The starting design is a nanobody set against a response regulator from Bacteroidota, possibly just one domain of that protein. Every structure and binding outcome here is a computed prediction, with no laboratory measurement behind it.

Target: MNENNFPNILIAEDVESNFLYLKAVLSKLNATVFWAKNGLEAVAICNPENAIDLVLMDLQMPEMNGYEATLALKKKYPELPIIAQTAFAMSDDREKAMDVGCDDYLAKPIKSKDLLFVVGKFIKF

Starting design: QVQLVESGGGLVQVGGSLRLSCVVSGSIPSIYAMGWYRQAPGKRREMVADIISERYIEYAGSVKGRFTISRDNAKKTSYLQMNNVKPEDTGVYYCRLLTKNDYWGQGTQVTVSS

Structure prediction before any mutation:
């Protein structure tokens, strides 16, 4: 249920340790955290029942990559905030993320302060 | 200046086949999705088929097994092969190109006659 009391945040990340780190940081927001291990799972988890408020999308994932998943999600949910996670902040990767509709990006390694700041642009706490 | 031009619409008998084409002109990013939507008289525009990549293709339930979407990236062209058409397939078919920007063609009429 998309209620303002508890944001529903999807983390699309294929590496468990990275997911657990991001989840721990976001727990400070009382967020309900969903985990997708690839782009196909990210698209499936973003459904009306889960009412996802924001997606942290790793652009480099197996199966359906983050660029393809972002296109799929923005087709269905144009207003859904999607924040790209990049292993390297090259201008080409940043440009491609923006071209598929990402709303912002975070370069790895993601510091907790930066994560909370960027998420805070899109979700009220 | 991105333009989408559909072709191949027309009259087709129930059970027949028709192939729609959509050609994109202009400069577009290297990563994009293409799709086909349709609108019957008095109804809302609905998705028929989307192709995000060769590995990720989605169809409306009503056309699965009968319609096939494909694309030729070198020609910036999308195709919709419509087989075993039914009266409910009648409508205006629109090509869609999705990037950060959302582009639509002007549509091509498909009419299925009994």
């Amino acid at each position: 249920m998309n209620e303002n009391n508890f944001p529903n945040i999807l983390i699309a990340e294929d590496v468990e340790s990275n997911f657990l780190y991001l989840k721990a940081v976001l727990s400070k927001l009382n967020a309900t955290v969903f985990w997708a291990k690839n782009g196909l799972e990210a698209v499936a988890i973003c459904n009306p029942e889960n009412a996802i408020d924001l997606v942290l999308m790793d652009l480099q994932m197996p199966e359906m990559n983050g660029y393809e998943a972002t296109l799929a999600l923005k087709k269905k949910y144009p207003e859904l905030p999607i924040i790209a996670q990049t292993a390297f902040a090259m201008s080409d990767d940043r440009e491609k993320a923006m071209d598929v509709g990402c709303d912002d990006y975070l370069a790895k390694p993601i510091k907790s302060k930066d994560l909370l700041f960027v998420v805070g642009k899109f979700i009220k706490f | 200046q991105v333009q989408l031009v559909e072709s191949g619409g027309g009259l087709v008998q129930v059970g027949g086949s028709l192939r729609l084409s959509c050609v994109v002109s202009g400069s577009i990013p290297s990563i994009y999705a293409m799709g086909w939507y349709r609108q019957a008289p008095g109804k809302r525009r609905e998705m028929v088929a989307d192709i995000i990549s060769e590995r990720y293709i989605e169809y409306a339930g009503s056309v699965k097994g009968r319609f096939t979407i494909s694309r030729d990236n070198a020609k910036k062209t999308s195709y919709l092969q419509m087989n075993n058409v039914k009266p409910e397939d009648t409508g205006v078919y629109y090509c869609r190109l999705l990037t950060k920007n959302d582009y639509w063609g002007q549509g091509t009429q498909v009419t299925v006659s009994s």

Numbering is sequential along each chain, without an antibody scheme. The binder sits on a mostly helical surface. Its CDR1 rests on target Y67, K96, D99 and V100, while CDR2 spans target L40, M64, E68, L71 and A72 and makes salt bridges to target K75. CDR3 also touches target K75 and hydrogen-bonds to the backbone of target D99. This is our first working design.

## Position 32

Problem: Binder Y32 in CDR1 only grazes target L71. What does Y to M at position 32 do?

Solution: The design ranks far lower and has no reliable pose. The contacts do not explain this, though the ring may support the loop.

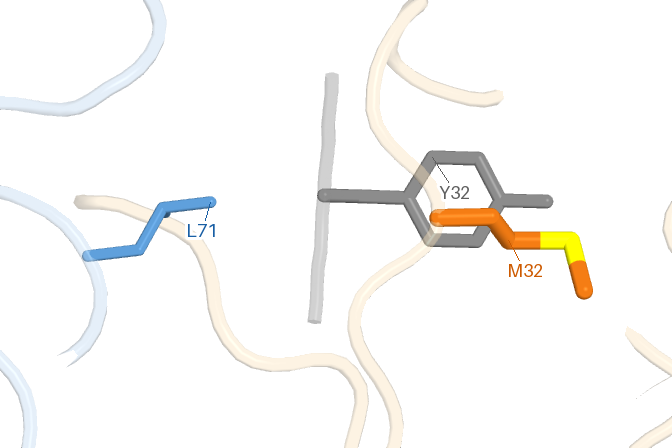
Y to M at position 32 near target L71, overlaid on the earlier pose, with the old side chain gray, the new orange and the target blue. Throughout, dashed lines are the polar contacts of just the one model drawn; the description keeps to bonds found in a majority of the models.

## Positions 31, 98 and 100

Problem: Binder I31 touches target Y67, K96 and V100; binder L98 and K100 touch target K75 and D99, respectively. What follows from I to L at position 31, L to F at 98 and K to F at 100?

Solution: The modelled interaction gets weaker. L31 trades target K96 for E68, F98 adds target L71, and F100 keeps the backbone bond. Losing a positive charge beside acidic target D99 may hurt, but no mutation is isolated.

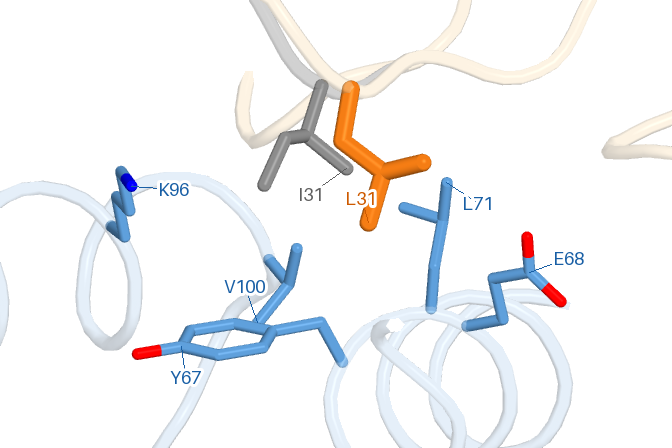
I to L at position 31, with target Y67, E68, K96 and V100.

## Positions 31, 58 and 98

Problem: Binder I31 and L98 sit as before, and binder E58 forms a salt bridge with target K75. How do I to Y at position 31, E to D at 58 and L to F at 98 fare?

Solution: This ranks higher and becomes the working design. Y31 lies on target Y67 and V100, F98 covers target L71, K74 and K75, and the shorter D58 has no consistent contact. Aromatic packing may outweigh the lost bridge, though credit belongs to the set.

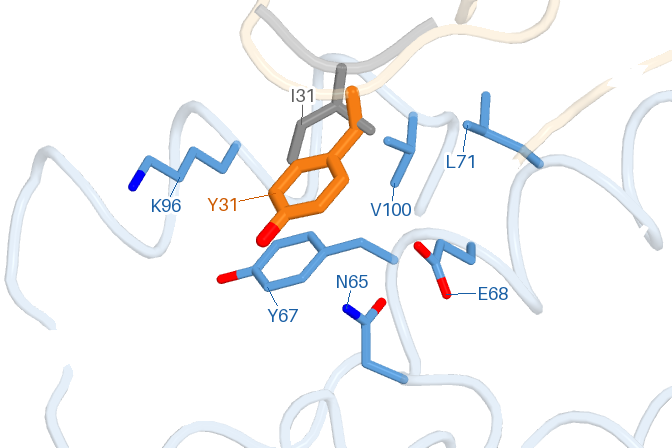
I to Y at position 31, with target Y67, K96 and V100.

## Positions 31, 50 and 96

Problem: Binder Y31 rests on target Y67 and V100, while binder D50 pairs with target K75 and binder R96 brushes it. What about Y to P at position 31, D to G at 50 and R to Y at 96?

Solution: The design ranks much worse, with no dependable pose. Removing the ring or the acid could each be responsible.

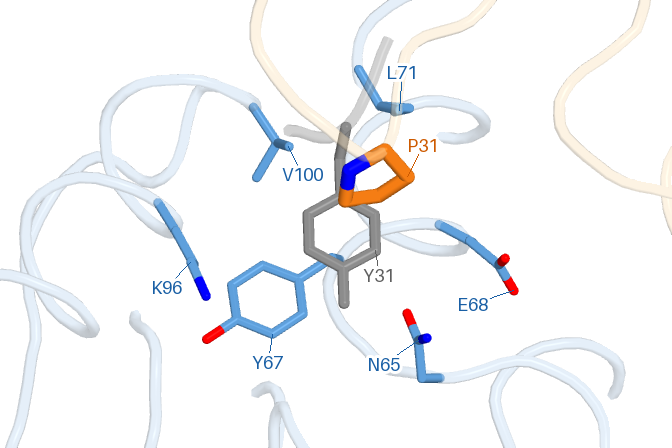
Y to P at position 31, overlaid on the earlier pose near target Y67 and V100.

## Position 56

Problem: Binder Y56 in CDR2 lies against target V43, M64 and A72. What happens with Y to I at position 56?

Solution: It is predicted to bind more weakly. I56 touches target M64 and E68 but loses V43 and A72, probably because it cannot span this nonpolar patch.

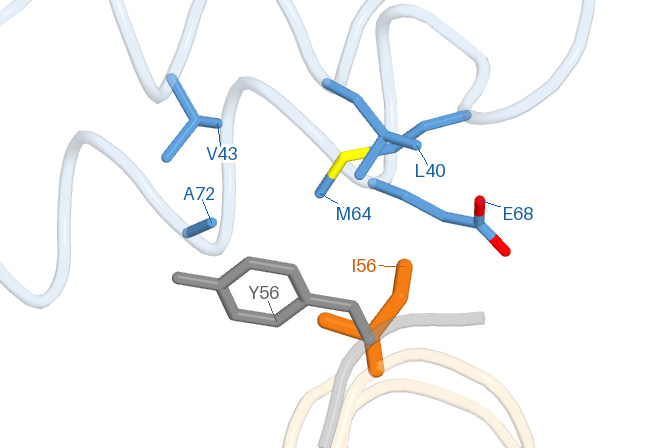
Y to I at position 56, with target V43, M64, E68 and A72.

## Position 31

Problem: Binder Y31 still meets target Y67 and V100. What does Y to T at position 31 change?

Solution: The design ranks lower. T31 keeps both partners and adds target E68, while binder R55 gains a salt bridge to target E63. A small side chain may cover the same neighbors less fully.

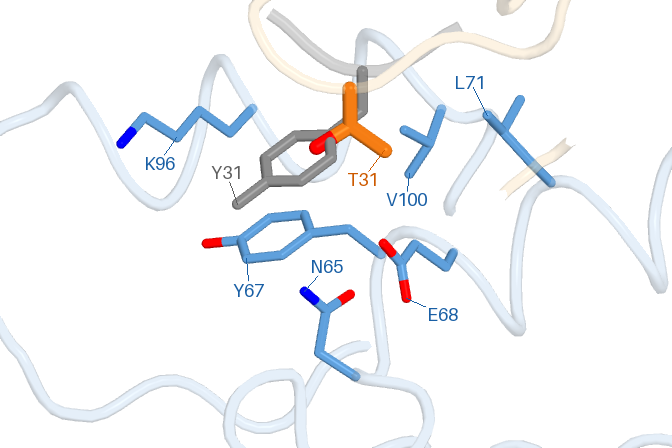
Y to T at position 31, with target Y67, E68 and V100.

## Positions 33 and 50

Problem: Binder A33 hardly reaches target L71, and binder D50 pairs with target K75. Where do A to T at position 33 and D to L at 50 lead?

Solution: We expect a far weaker binder, and no trustworthy pose emerges. Leucine cannot balance the lysine's charge, a plausible cause, but T33 may contribute.

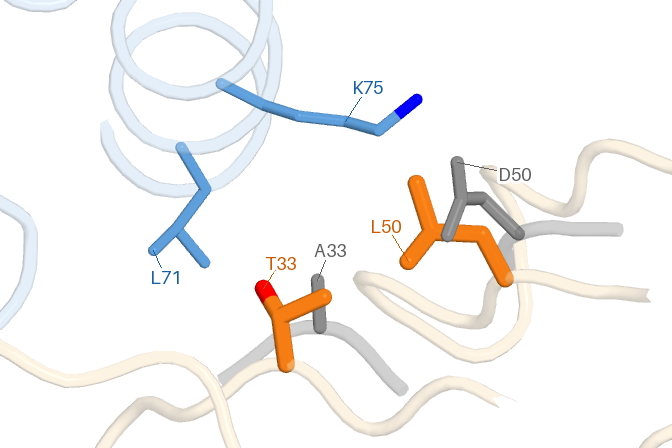
D to L at position 50 and A to T at 33, with target L71 and K75.

## Positions 31 and 56

Problem: Binder Y31 touches target Y67 and V100, and binder Y56 touches target V43, M64 and A72. How do Y to F at position 31 and Y to I at 56 combine?

Solution: The modelled interaction gets much weaker. F31 adds target M64, E68 and L71, I56 shifts to target L40, E68 and A72, and binder F98 loses target L71 and K74. I56 alone cost less, suggesting that the hydroxyl at 31 matters in this setting.

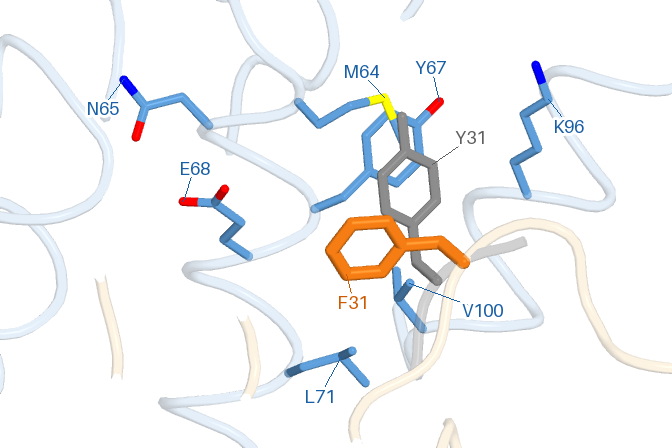
Y to F at position 31, with target M64, Y67, E68, L71 and V100.

## Positions 29 and 31

Problem: In CDR1, binder P29 leans on target D99, and Y31 on target Y67 and V100. What comes of P to N at position 29 and Y to M at 31?

Solution: The ranking is far worse and the placement uncertain. Both replacements are more flexible, which may loosen the loop.

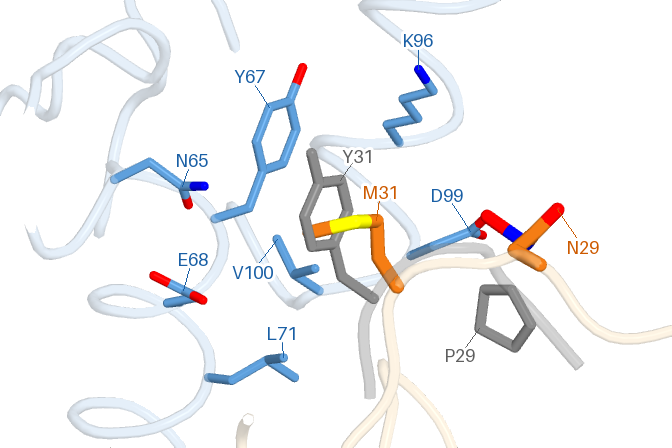
P to N at position 29 and Y to M at 31, with target Y67, D99 and V100.

## Positions 33 and 98

Problem: Binder A33 grazes target L71, and binder F98 covers target L71, K74 and K75. What do A to Y at position 33 and F to Y at 98 bring?

Solution: This design is predicted to bind much more weakly. Y33 reaches target K75, but Y98 retains only a faint touch on target L71. The rings may compete for space.

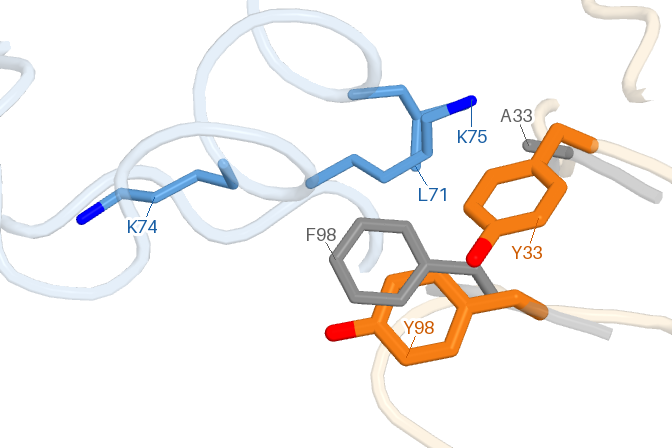
A to Y at position 33 and F to Y at 98, with target L71, K74 and K75.

## Positions 29, 31 and 100

Problem: Binder P29 and K100 contact target D99, and binder Y31 contacts target Y67 and V100. How does the design respond to P to S at position 29, Y to I at 31 and K to R at 100?

Solution: It ranks far lower. Yet S29 keeps its contact, I31 adds target K96, and R100 adds a hydrogen bond to the backbone of target M98. These contacts leave the decline unexplained.

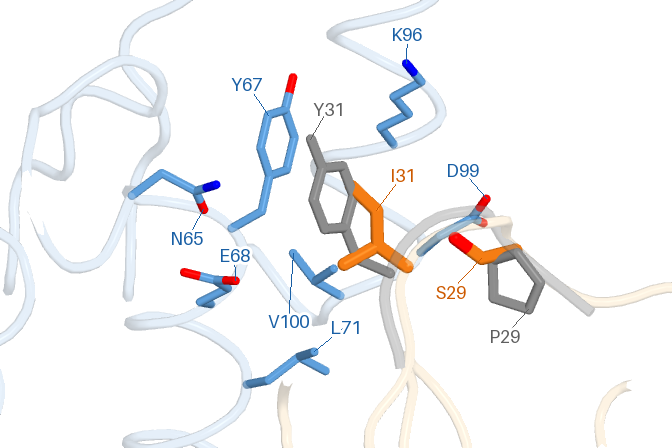
P to S at position 29 and Y to I at 31, with target Y67, K96, D99 and V100.

## Position 99

Problem: Binder T99 in CDR3 lightly touches target L71 and D99. What does T to K at position 99 do?

Solution: The modelled interaction gets far weaker. K99 forms a salt bridge with target D99, but binder K100 stops packing there. The new lysine may displace its neighbor.

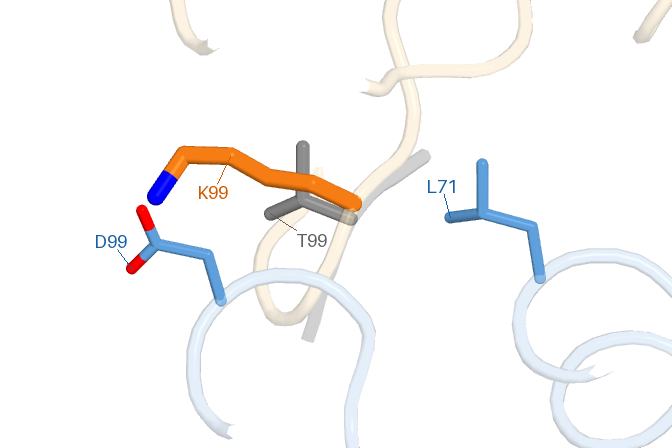
T to K at position 99, with target L71 and D99.

## Position 55

Problem: Binder R55 in CDR2 rests on target E63 and hydrogen-bonds to its backbone. What follows from R to V at position 55?

Solution: The design is expected to be a stronger binder, so we carry it forward. V55 meets target L40, and this compact nonpolar pairing may suit the site better than a flexible arginine. Binder S30 and Y31 gain target K96 and binder S53 gains target E68, while Y31 loses target V100 and binder F98 loses target L71 and K74.

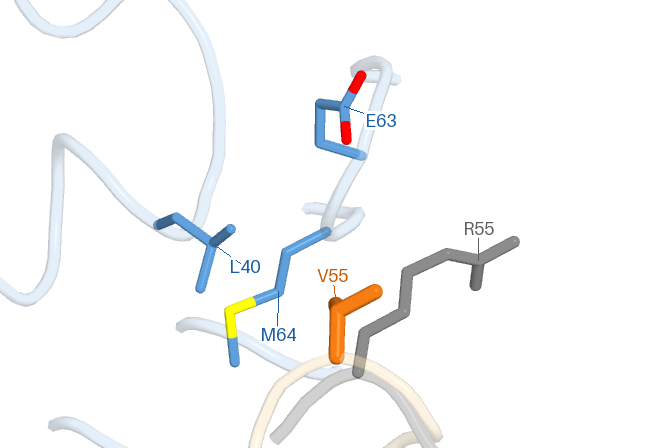
R to V at position 55, with target L40, E63 and M64.

## Positions 31 and 53

Problem: Binder Y31 now touches target Y67 and K96, and binder S53 touches target E68. What about Y to F at position 31 and S to V at 53?

Solution: The design ranks much worse. F31 loses target K96, while V53 stays against target E68. Each mutation removes a hydroxyl beside a charged residue, so either could matter.

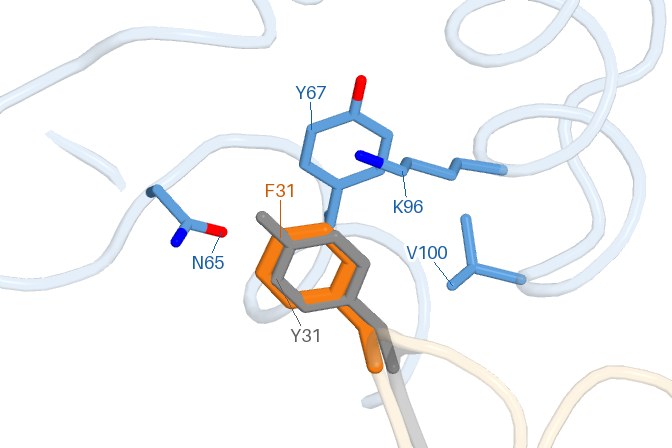
Y to F at position 31, with target Y67 and K96.

## Positions 29 and 56

Problem: Binder P29 touches target D99, and binder Y56 covers target V43, M64 and A72. How do P to F at position 29 and Y to N at 56 fare?

Solution: Predicted binding is far weaker, with no settled pose. A small polar asparagine seems ill suited to the nonpolar patch, though losing proline may also count.

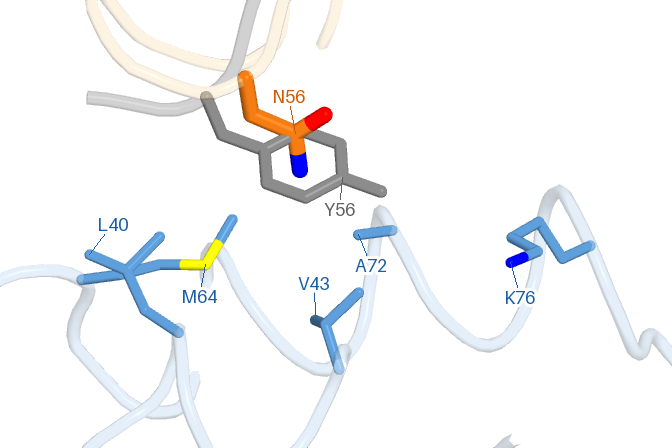
Y to N at position 56, with target V43, M64 and A72.

## Positions 52 and 99

Problem: Binder I52 sits on target E68, L71 and A72, and binder T99 skims target L71 and D99. What results from I to F at position 52 and T to Q at 99?

Solution: This is predicted to bind more tightly and becomes the working design. F52 covers target L71, A72 and K75, Q99 packs against target D99, and binder Y56 gains target L40. Fuller packing may offset two costs: binder R96 nears the like-charged target K75, and binder D58 loses a salt bridge it had by now formed with that lysine. Neither mutation is tested alone.

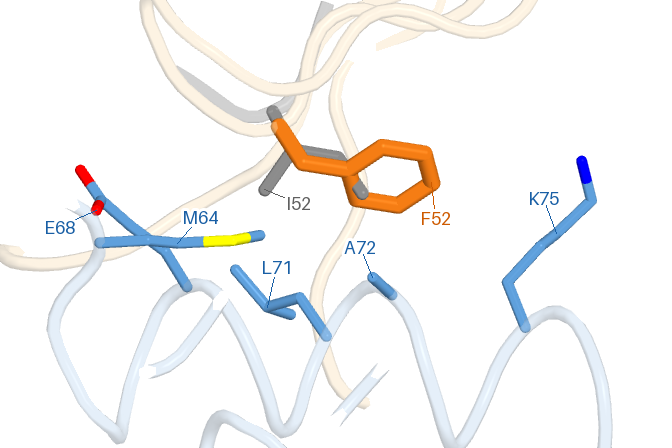
I to F at position 52, with target E68, L71, A72 and K75.

## What the predictions favor

The best design is this last one, which ranks far higher than the start and has a confidently modelled interface. It carries Y31, F52, V55, D58, F98 and Q99.

Final design: QVQLVESGGGLVQVGGSLRLSCVVSGSIPSYYAMGWYRQAPGKRREMVADIFSEVYIDYAGSVKGRFTISRDNAKKTSYLQMNNVKPEDTGVYYCRLFQKNDYWGQGTQVTVSS

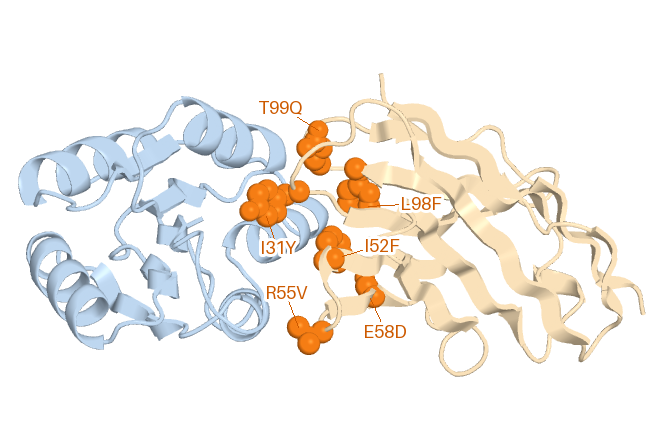
The final complex, with the target pale blue, the binder pale orange and the changed side chains as orange spheres.

The predictions favor tyrosine at binder position 31, against target Y67 and K96, and at 56, across target L40, V43, M64 and A72. Each prefers its ring to the smaller residue tested alone. They also favor compact, nonpolar V55 beside target L40. Binder F52 over target L71 and A72, and neutral Q99 beside target D99, are supported only as a pair.

Target K75 appears to want an acid at binder position 50, and it also hydrogen-bonds to the binder's framework Y37. Binder K100 holds target D99 through its backbone and by packing.

The predictions argue against methionine at binder position 32 and lysine at 99. Replacing binder P29, A33 or D50 always accompanies a large decline, though only in combinations. A new salt bridge or extra contact is no guarantee of a higher rank on this surface.